A tryptophan set in a loop is the most distinctive residue at this site on the lipocalin-like domain-containing protein from Phocaeicola. The binder is a helical miniprotein of 75 residues. Every structure and binding outcome here comes from computation, not experiment.

Target sequence: MKKLKIKTYIKLLIILLLINGCEKAPMNNQIEGMWKLEEYTTHEDQITHTCERIYYSIQLWMVEIAEKQGPHGYKSSIGRFIYEENTNKIIMKDFYYRSWTTDNKEATIIEDLKPYGLNNLESIFEIIDINKNNLVLRSDYATLRFTRF

Starting binder, the first lead: DEEIRQFKLLIKKFEKKIEENKGDPEEVERIAKRYAHFMSMFIDYAKAKNAKKQLKLAKEVYKKYGLEFEPQGNQ

This is the structural model for those sequences.
Amino acid sequence: MKKLKIKTYIKLLIILLLINGCEKAPMNNQIEGMWKLEEYTTHEDQITHTCERIYYSIQLWMVEIAEKQGPHGYKSSIGRFIYEENTNKIIMKDFYYRSWTTDNKEATIIEDLKPYGLNNLESIFEIIDINKNNLVLRSDYATLRFTRF
Amino acid sequence: DEEIRQFKLLIKKFEKKIEENKGDPEEVERIAKRYAHFMSMFIDYAKAKNAKKQLKLAKEVYKKYGLEFEPQGNQ
């Protein structure tokens, strides 16, 4: 009797059902998480800016941009994250400085967004590439290249 | 209310991940640290938007899971 093969098949079927049960949110699962910004290439001059210890954290409707244990002292911000599934676009906007020590509700100025490869208070990206380890976003200002952290 | 609903779904996803990994303490710790990071983002978002309902929900989650954390500090 092939009893061991039947148990293995049942386990595989259960795994497939679990995967299918999350089907509506595969893109959210791919986008959500922590992403290390490796570099961004500004389109006007085609200069590639290598980043060090720069991270985007995406969860639900939120995005955090932060330098974590890095040498520059860049200020951290949290903003709104919007994924428009029909157009395959990402919007990041309404950044406020992280206020972990104060209740300060101070909007982030554009100068403090630029080290993260952002040149507008509202950035609109096309998703150029996404897989389990890589994310490439393109705005009209720059192409941002991430690895999953 | 949609933001609150989505956050509650995130909490359920966290609970499921913890239960699925309860036999692996190192993985449970990694998941808990990542969840604490996401919770700190939610708190800062709620403060920045003056969102009283979201702040109340965050306090309930702290109490339910015994979380005592401040927003992440810079080194």

Edits always name binder residues, and each variant is built from the current lead and compared with it.

Problem: In the binder's loops, Lys47 forms a salt bridge with target Asp103 and Gly73 grazes target Trp100. Could Lys47Thr/Gly73Leu weaken the interaction?

Solution: Unlikely; it is predicted to strengthen it, and both edits carry forward. The binder shifts, Thr47 grazes target Thr102, and Leu73 has no steady partner, so the contacts leave the gain unexplained.

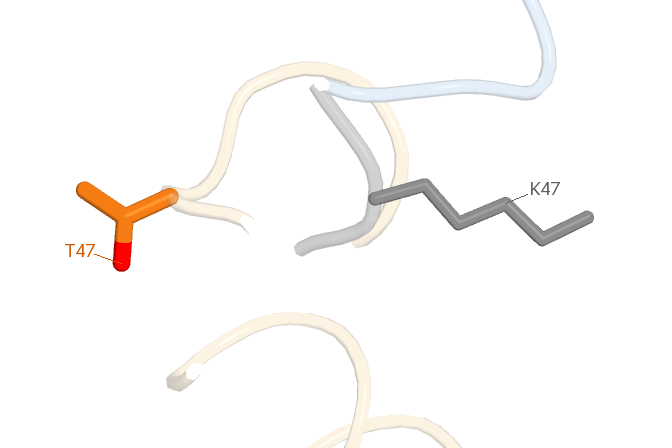
Lys47Thr, with the old side chain gray and the new one orange; target residues, blue in close-ups, are too distant to appear here. The close-ups each come from a single predicted structure, whose polar contacts are dashed; the text goes by what most predictions agree on, which may be fewer bonds.

Problem: Gln6 in helix 1 rests on target Trp61, while loop residue Pro71 has no steady contact. Would switching to Gln6Leu/Pro71Thr improve our hit?

Solution: No, a large predicted setback. The pose shifts, Leu6 packs against target Leu60 and Trp61, and Thr71 finds no partner. The added hydrophobic contact offers no explanation for the loss.

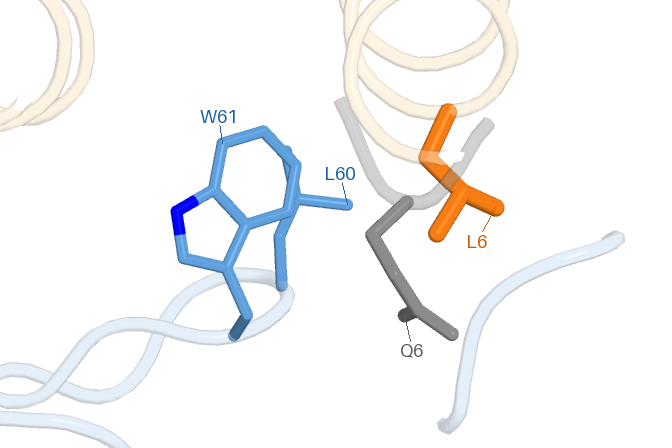
Gln6Leu beside target Leu60 and Trp61.

Problem: In helix 2, His37 hydrogen-bonds to target Ser57 and Glu64, and Met41 lies across target Ser57, Met62, Val63 and Glu64. How would a binder carrying His37Asp/Met41Leu fare?

Solution: Likely far worse than the current lead, with no reliable pose emerging. Aspartate may repel target Glu64, and branched leucine may fit poorly where flexible methionine lay; either could be responsible.

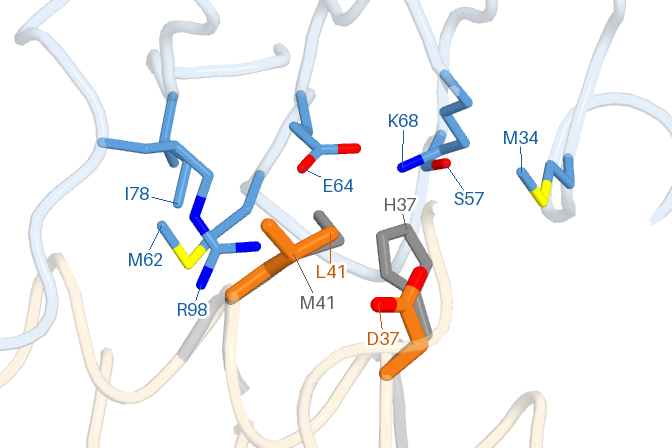
His37Asp/Met41Leu near target Ser57, Met62 and Glu64.

Problem: Lys13 in helix 1 brushes target Asn29 and Glu32. Asp44 in helix 2 sits against target Ile78 and forms a salt bridge with target Arg98. Is Lys13Leu/Asp44Ser a stronger binder or a weaker one?

Solution: A weaker one, by prediction. In a shifted pose, Leu13 grazes target Leu18 and Ser44 bonds to the backbone of target Ser99. Lost packing at position 44 or the removal of two charges may contribute.

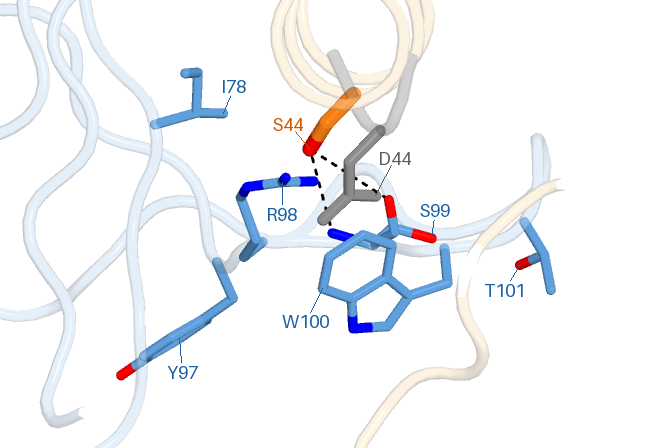
Asp44Ser near target Ile78, Arg98 and Ser99.

Problem: Leu9 in helix 1 leans on target Glu23. Does Leu9Ile make this a better binder?

Solution: No, a much worse one in the model. The binder moves and Ile9 has no steady contact. Branching nearer the backbone may fit badly, at least in this lead.

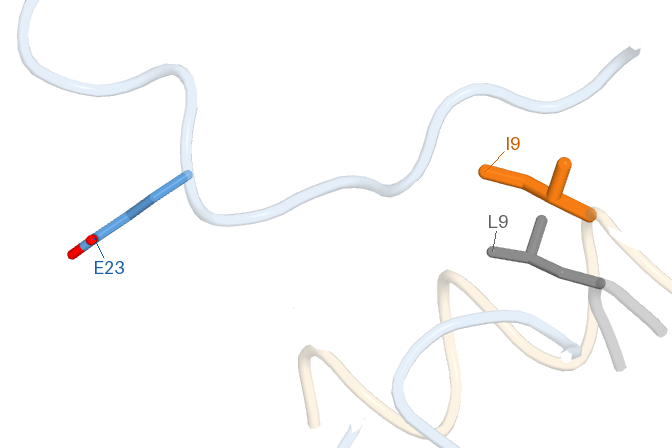
Leu9Ile near target Glu23.

Problem: Loop residue Leu73 has no lasting contact with the target. Could reverting it with Leu73Gly weaken the interaction?

Solution: Yes, it likely weakens it. Gly73 also lacks a partner, and the pose shifts, settling Thr47 against target Thr102 and Lys105. Leucine evidently contributes, perhaps by restraining a loop that glycine leaves floppy.

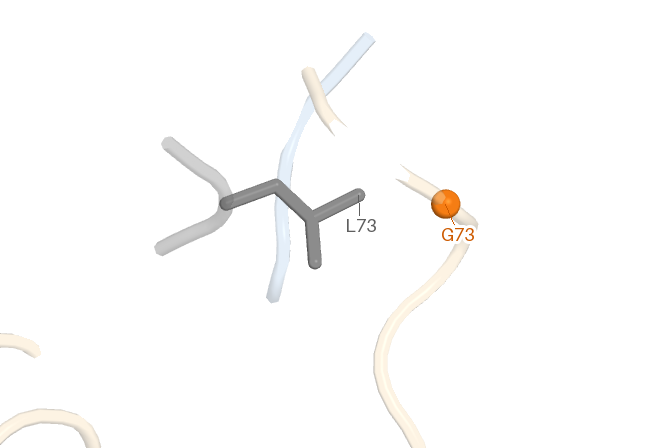
Leu73Gly, with no target residue close enough to draw.

Problem: Leu9 still leans on target Glu23, and Phe42 in helix 2 packs against target Trp61 and Met62. Would switching to Leu9Ile/Phe42Tyr improve our hit?

Solution: Yes, a predicted improvement, and this variant becomes the current lead. Tyr42 keeps target Met62 and hydrogen-bonds to the backbone of target Gln59 and Trp61, while Ile9 meets target Lys24, Leu60 and Trp61. Since Leu9Ile alone fares badly, the new hydroxyl probably makes the difference, anchoring a pose that accommodates isoleucine.

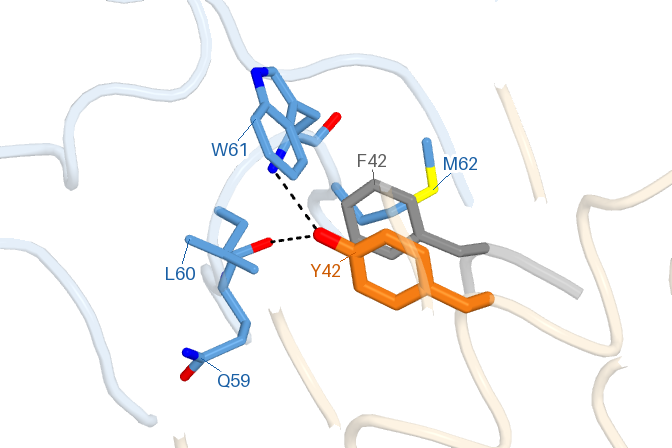
Phe42Tyr beside target Gln59, Trp61 and Met62.

Problem: Ile9 now touches target Lys24, Leu60 and Trp61, and Phe38 in helix 2 covers target Gly33 and Gln59. How would a binder carrying Ile9Met/Phe38Met fare?

Solution: Likely far worse, and the model cannot place it with confidence. A flat ring suits the surface a glycine leaves open, and two flexible methionines may define the fit too loosely.

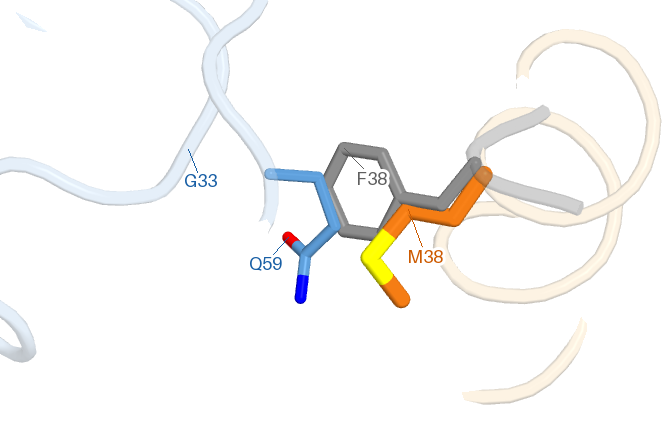
Phe38Met near target Gly33 and Gln59.

Problem: In the current lead, loop residue Pro71 rests on target Trp100. Is Pro71Tyr a stronger binder or a weaker one?

Solution: A stronger binder, as computed, and the edit is kept. Tyr71 also lies against target Trp100, plausibly offering it a broader aromatic face. Elsewhere, Lys13 gains a hydrogen bond to target Asn29, Asp44 gains one to target Ser99, and Leu73 reaches target Thr101.

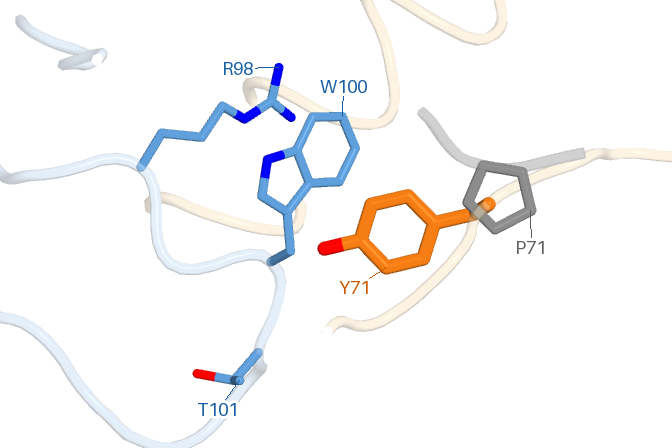
Pro71Tyr near target Arg98, Trp100 and Thr101.

Problem: Arg34 in helix 2 touches target Met34 and bonds to the backbone of target Phe149. Asp44 engages target Ile78, Arg98, Ser99 and Trp100. Does Arg34Val/Asp44Tyr make this a better binder?

Solution: No, a worse one, the model predicts. Val34 loses touch with the target, and Tyr44 lies along target Arg98, Ser99 and Trp100 without aspartate's polar bonds. Bulk seems a poor substitute for them, though either edit could be costly.

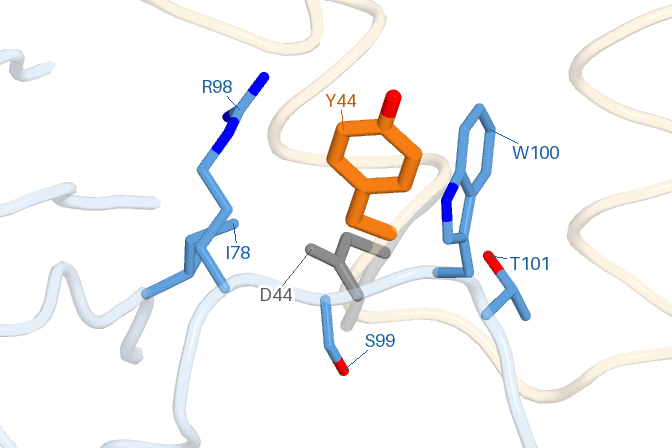
Asp44Tyr near target Arg98, Ser99 and Trp100.

Problem: His37 bonds to target Ser57 and Glu64, and Leu73 now packs along target Trp100, Thr101 and Thr102. Could His37Lys/Leu73Ile weaken the interaction?

Solution: Yes, it likely weakens it greatly. The pose shifts and neither new residue holds a contact. Although lysine complements glutamate's charge, it may lack the ring geometry needed to bridge both partners.

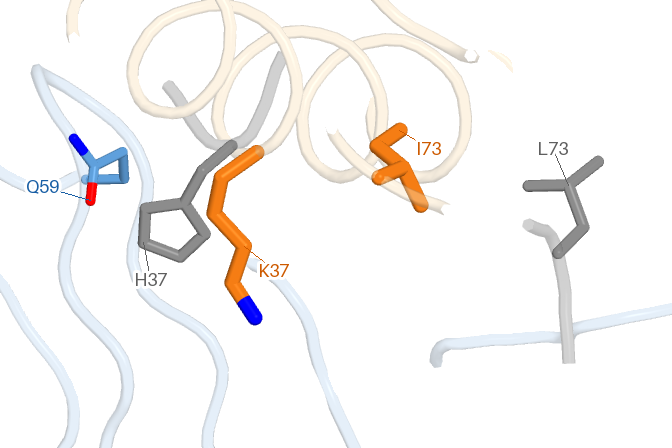
His37Lys/Leu73Ile, with target Gln59 drawn.

Problem: Leu10 in helix 1 nestles against target Gln59 and Leu60. Would switching to Leu10Glu improve our hit?

Solution: No, a large computed setback. Glu10 hydrogen-bonds to target Gln59, but the binder moves, and Ile9 and Lys13 lose contacts with target Trp61 and Leu60, respectively. One bond probably cannot repay placing a charge against a hydrophobic patch.

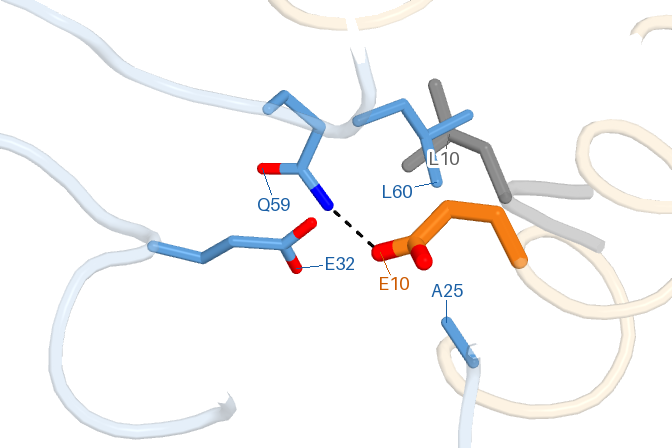
Leu10Glu near target Glu32, Gln59 and Leu60.

Problem: Arg34 contacts target Met34 and Phe149. Tyr45 in helix 2 spans target Met62, Ile78, Gly79, Arg80 and Tyr96, bonding to the backbone of target Asp94. How would a binder carrying Arg34Tyr/Tyr45Phe fare?

Solution: Likely worse than the current lead. Tyr34 packs on target Gly33 and Met34 and bonds to target Gln59 instead of Phe149. Phe45 keeps much of the packing but cannot bond to target Asp94. Either lost backbone bond may matter.

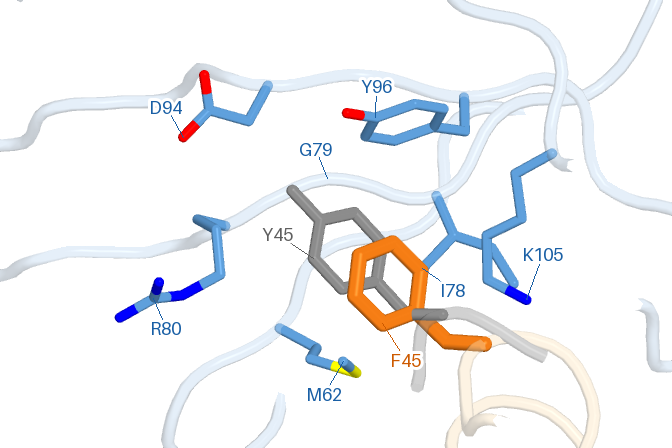
Tyr45Phe among target Met62, Ile78, Asp94 and Tyr96.

Problem: Gln6 touches target Trp61 and bonds to target Arg80, while Asp44 pairs with target Arg98 amid several hydrogen bonds. Is Gln6Arg/Asp44Asn a stronger binder or a weaker one?

Solution: Neither; it is predicted to bind about equally, and the lead stays. Arg6 retains target Trp61 despite the like charge of target Arg80 nearby. Asn44 keeps target Ile78, Arg98 and a backbone bond to Ser99, suggesting that shape and hydrogen bonding matter more here than charge.

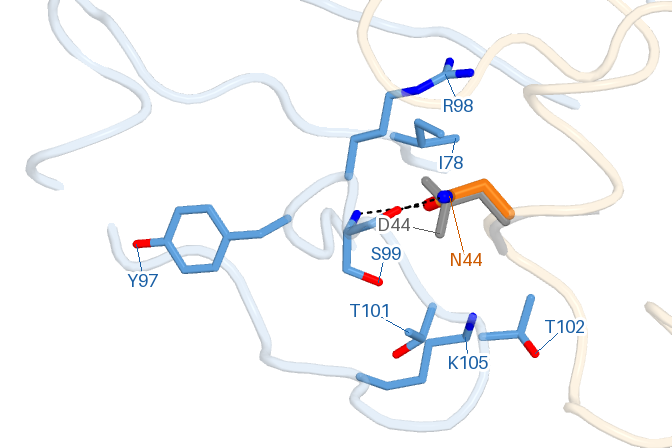
Asp44Asn near target Ile78, Arg98 and Ser99.

Problem: His37 bridges target Ser57 and Glu64, and Tyr45 reaches from target Met62 to Asp94 and Tyr96. Does His37Trp/Tyr45Lys make this a better binder?

Solution: No, a worse one by prediction. Trp37 still bonds to target Glu64 and adds packing on target Met34 and Lys68, but drops Ser57. Lys45 loses target Gly79, Arg80 and Asp94. Each probably reproduces only part of its predecessor's role.

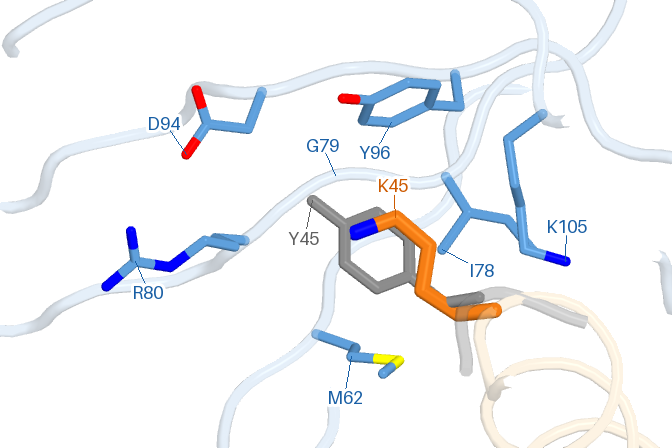
Tyr45Lys among target Met62, Ile78, Arg80 and Tyr96.

Problem: Glu2, at the start of helix 1, makes no steady target contact. Could Glu2Tyr weaken the interaction?

Solution: Yes, it likely weakens it sharply. Tyr2 only skims target Glu23, Pro26 and Trp61, while Ile9 leaves target Trp61 and Tyr42 loses its bond to target Gln59. The ring may disturb its neighbours' fit.

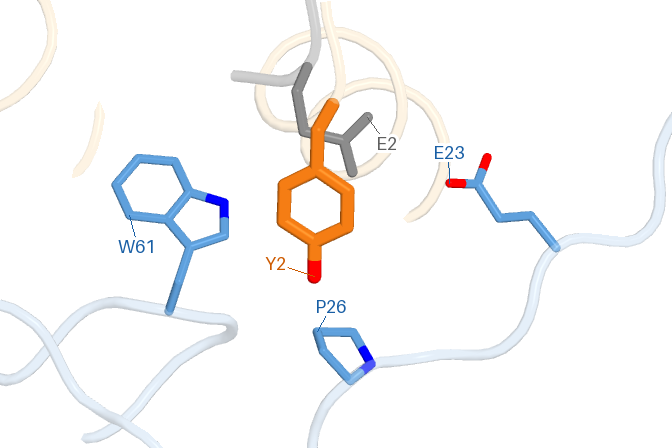
Glu2Tyr near target Glu23, Pro26 and Trp61.

Problem: Ala51 in helix 3 sits against target Thr102. Would switching to Ala51Gly improve our hit?

Solution: No, a predicted setback. Gly51 scarcely reaches target Thr102, and Asp44 loses some contacts. Removing the methyl group probably costs both packing and helix stability.

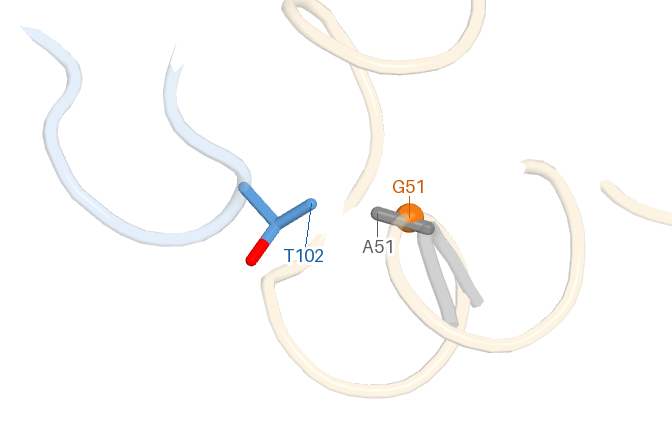
Ala51Gly beside target Thr102.

Problem: Tyr35 in helix 2 grazes target Gln59, and Leu73 lines target Trp100, Thr101 and Thr102. How would a binder carrying Tyr35His/Leu73Ile fare?

Solution: Likely on par with the current lead, which is retained. His35 still grazes target Gln59, and Ile73 merely brushes target Arg98. This tolerance suggests, without proving, that lysine caused the loss in His37Lys/Leu73Ile.

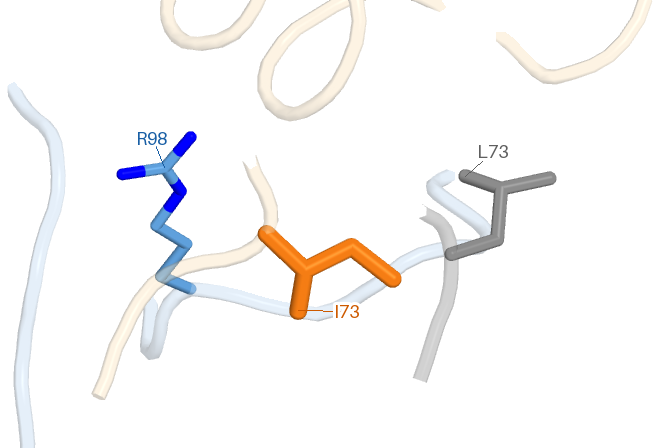
Leu73Ile near target Arg98.

The best design overall carries Leu9Ile/Phe42Tyr/Lys47Thr/Pro71Tyr/Gly73Leu. It has a confidently modelled interface and is predicted to bind far better than the start.

Final binder: DEEIRQFKILIKKFEKKIEENKGDPEEVERIAKRYAHFMSMYIDYATAKNAKKQLKLAKEVYKKYGLEFEYQLNQ

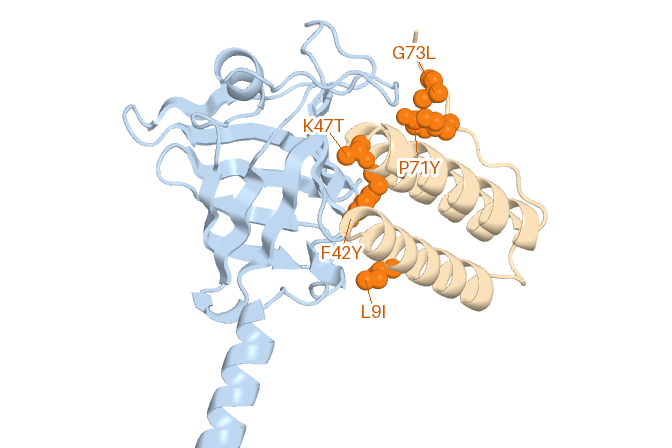
The final complex, with the target pale blue, the binder pale orange, and side chains that differ from the start as orange spheres.

The predictions favor an interface centred on binder helix 2. Tyr42 and Tyr45 combine ring packing with hydrogen bonds to the target backbone. His37 bridges target Ser57 and Glu64, Phe38 covers target Gly33, Met41 lies across target Met62 to Glu64, and Arg34 reaches target Phe149. Position 44 seems to suit a compact polar residue, aspartate or asparagine, beside target Arg98. Several of these preferences rest on paired edits and remain tentative.

On the flanks, the models favor hydrophobic residues at binder positions 9 and 10 against target Gln59 to Trp61, alanine over glycine at 51, tyrosine at 71 against target Trp100, and leucine over glycine at 73. They disfavor glutamate at 10, tyrosine at 2, and isoleucine at 9 without Tyr42. Variants that replace His37, Phe38, Met41 or Tyr45 all lose predicted binding, so those side chains are best preserved.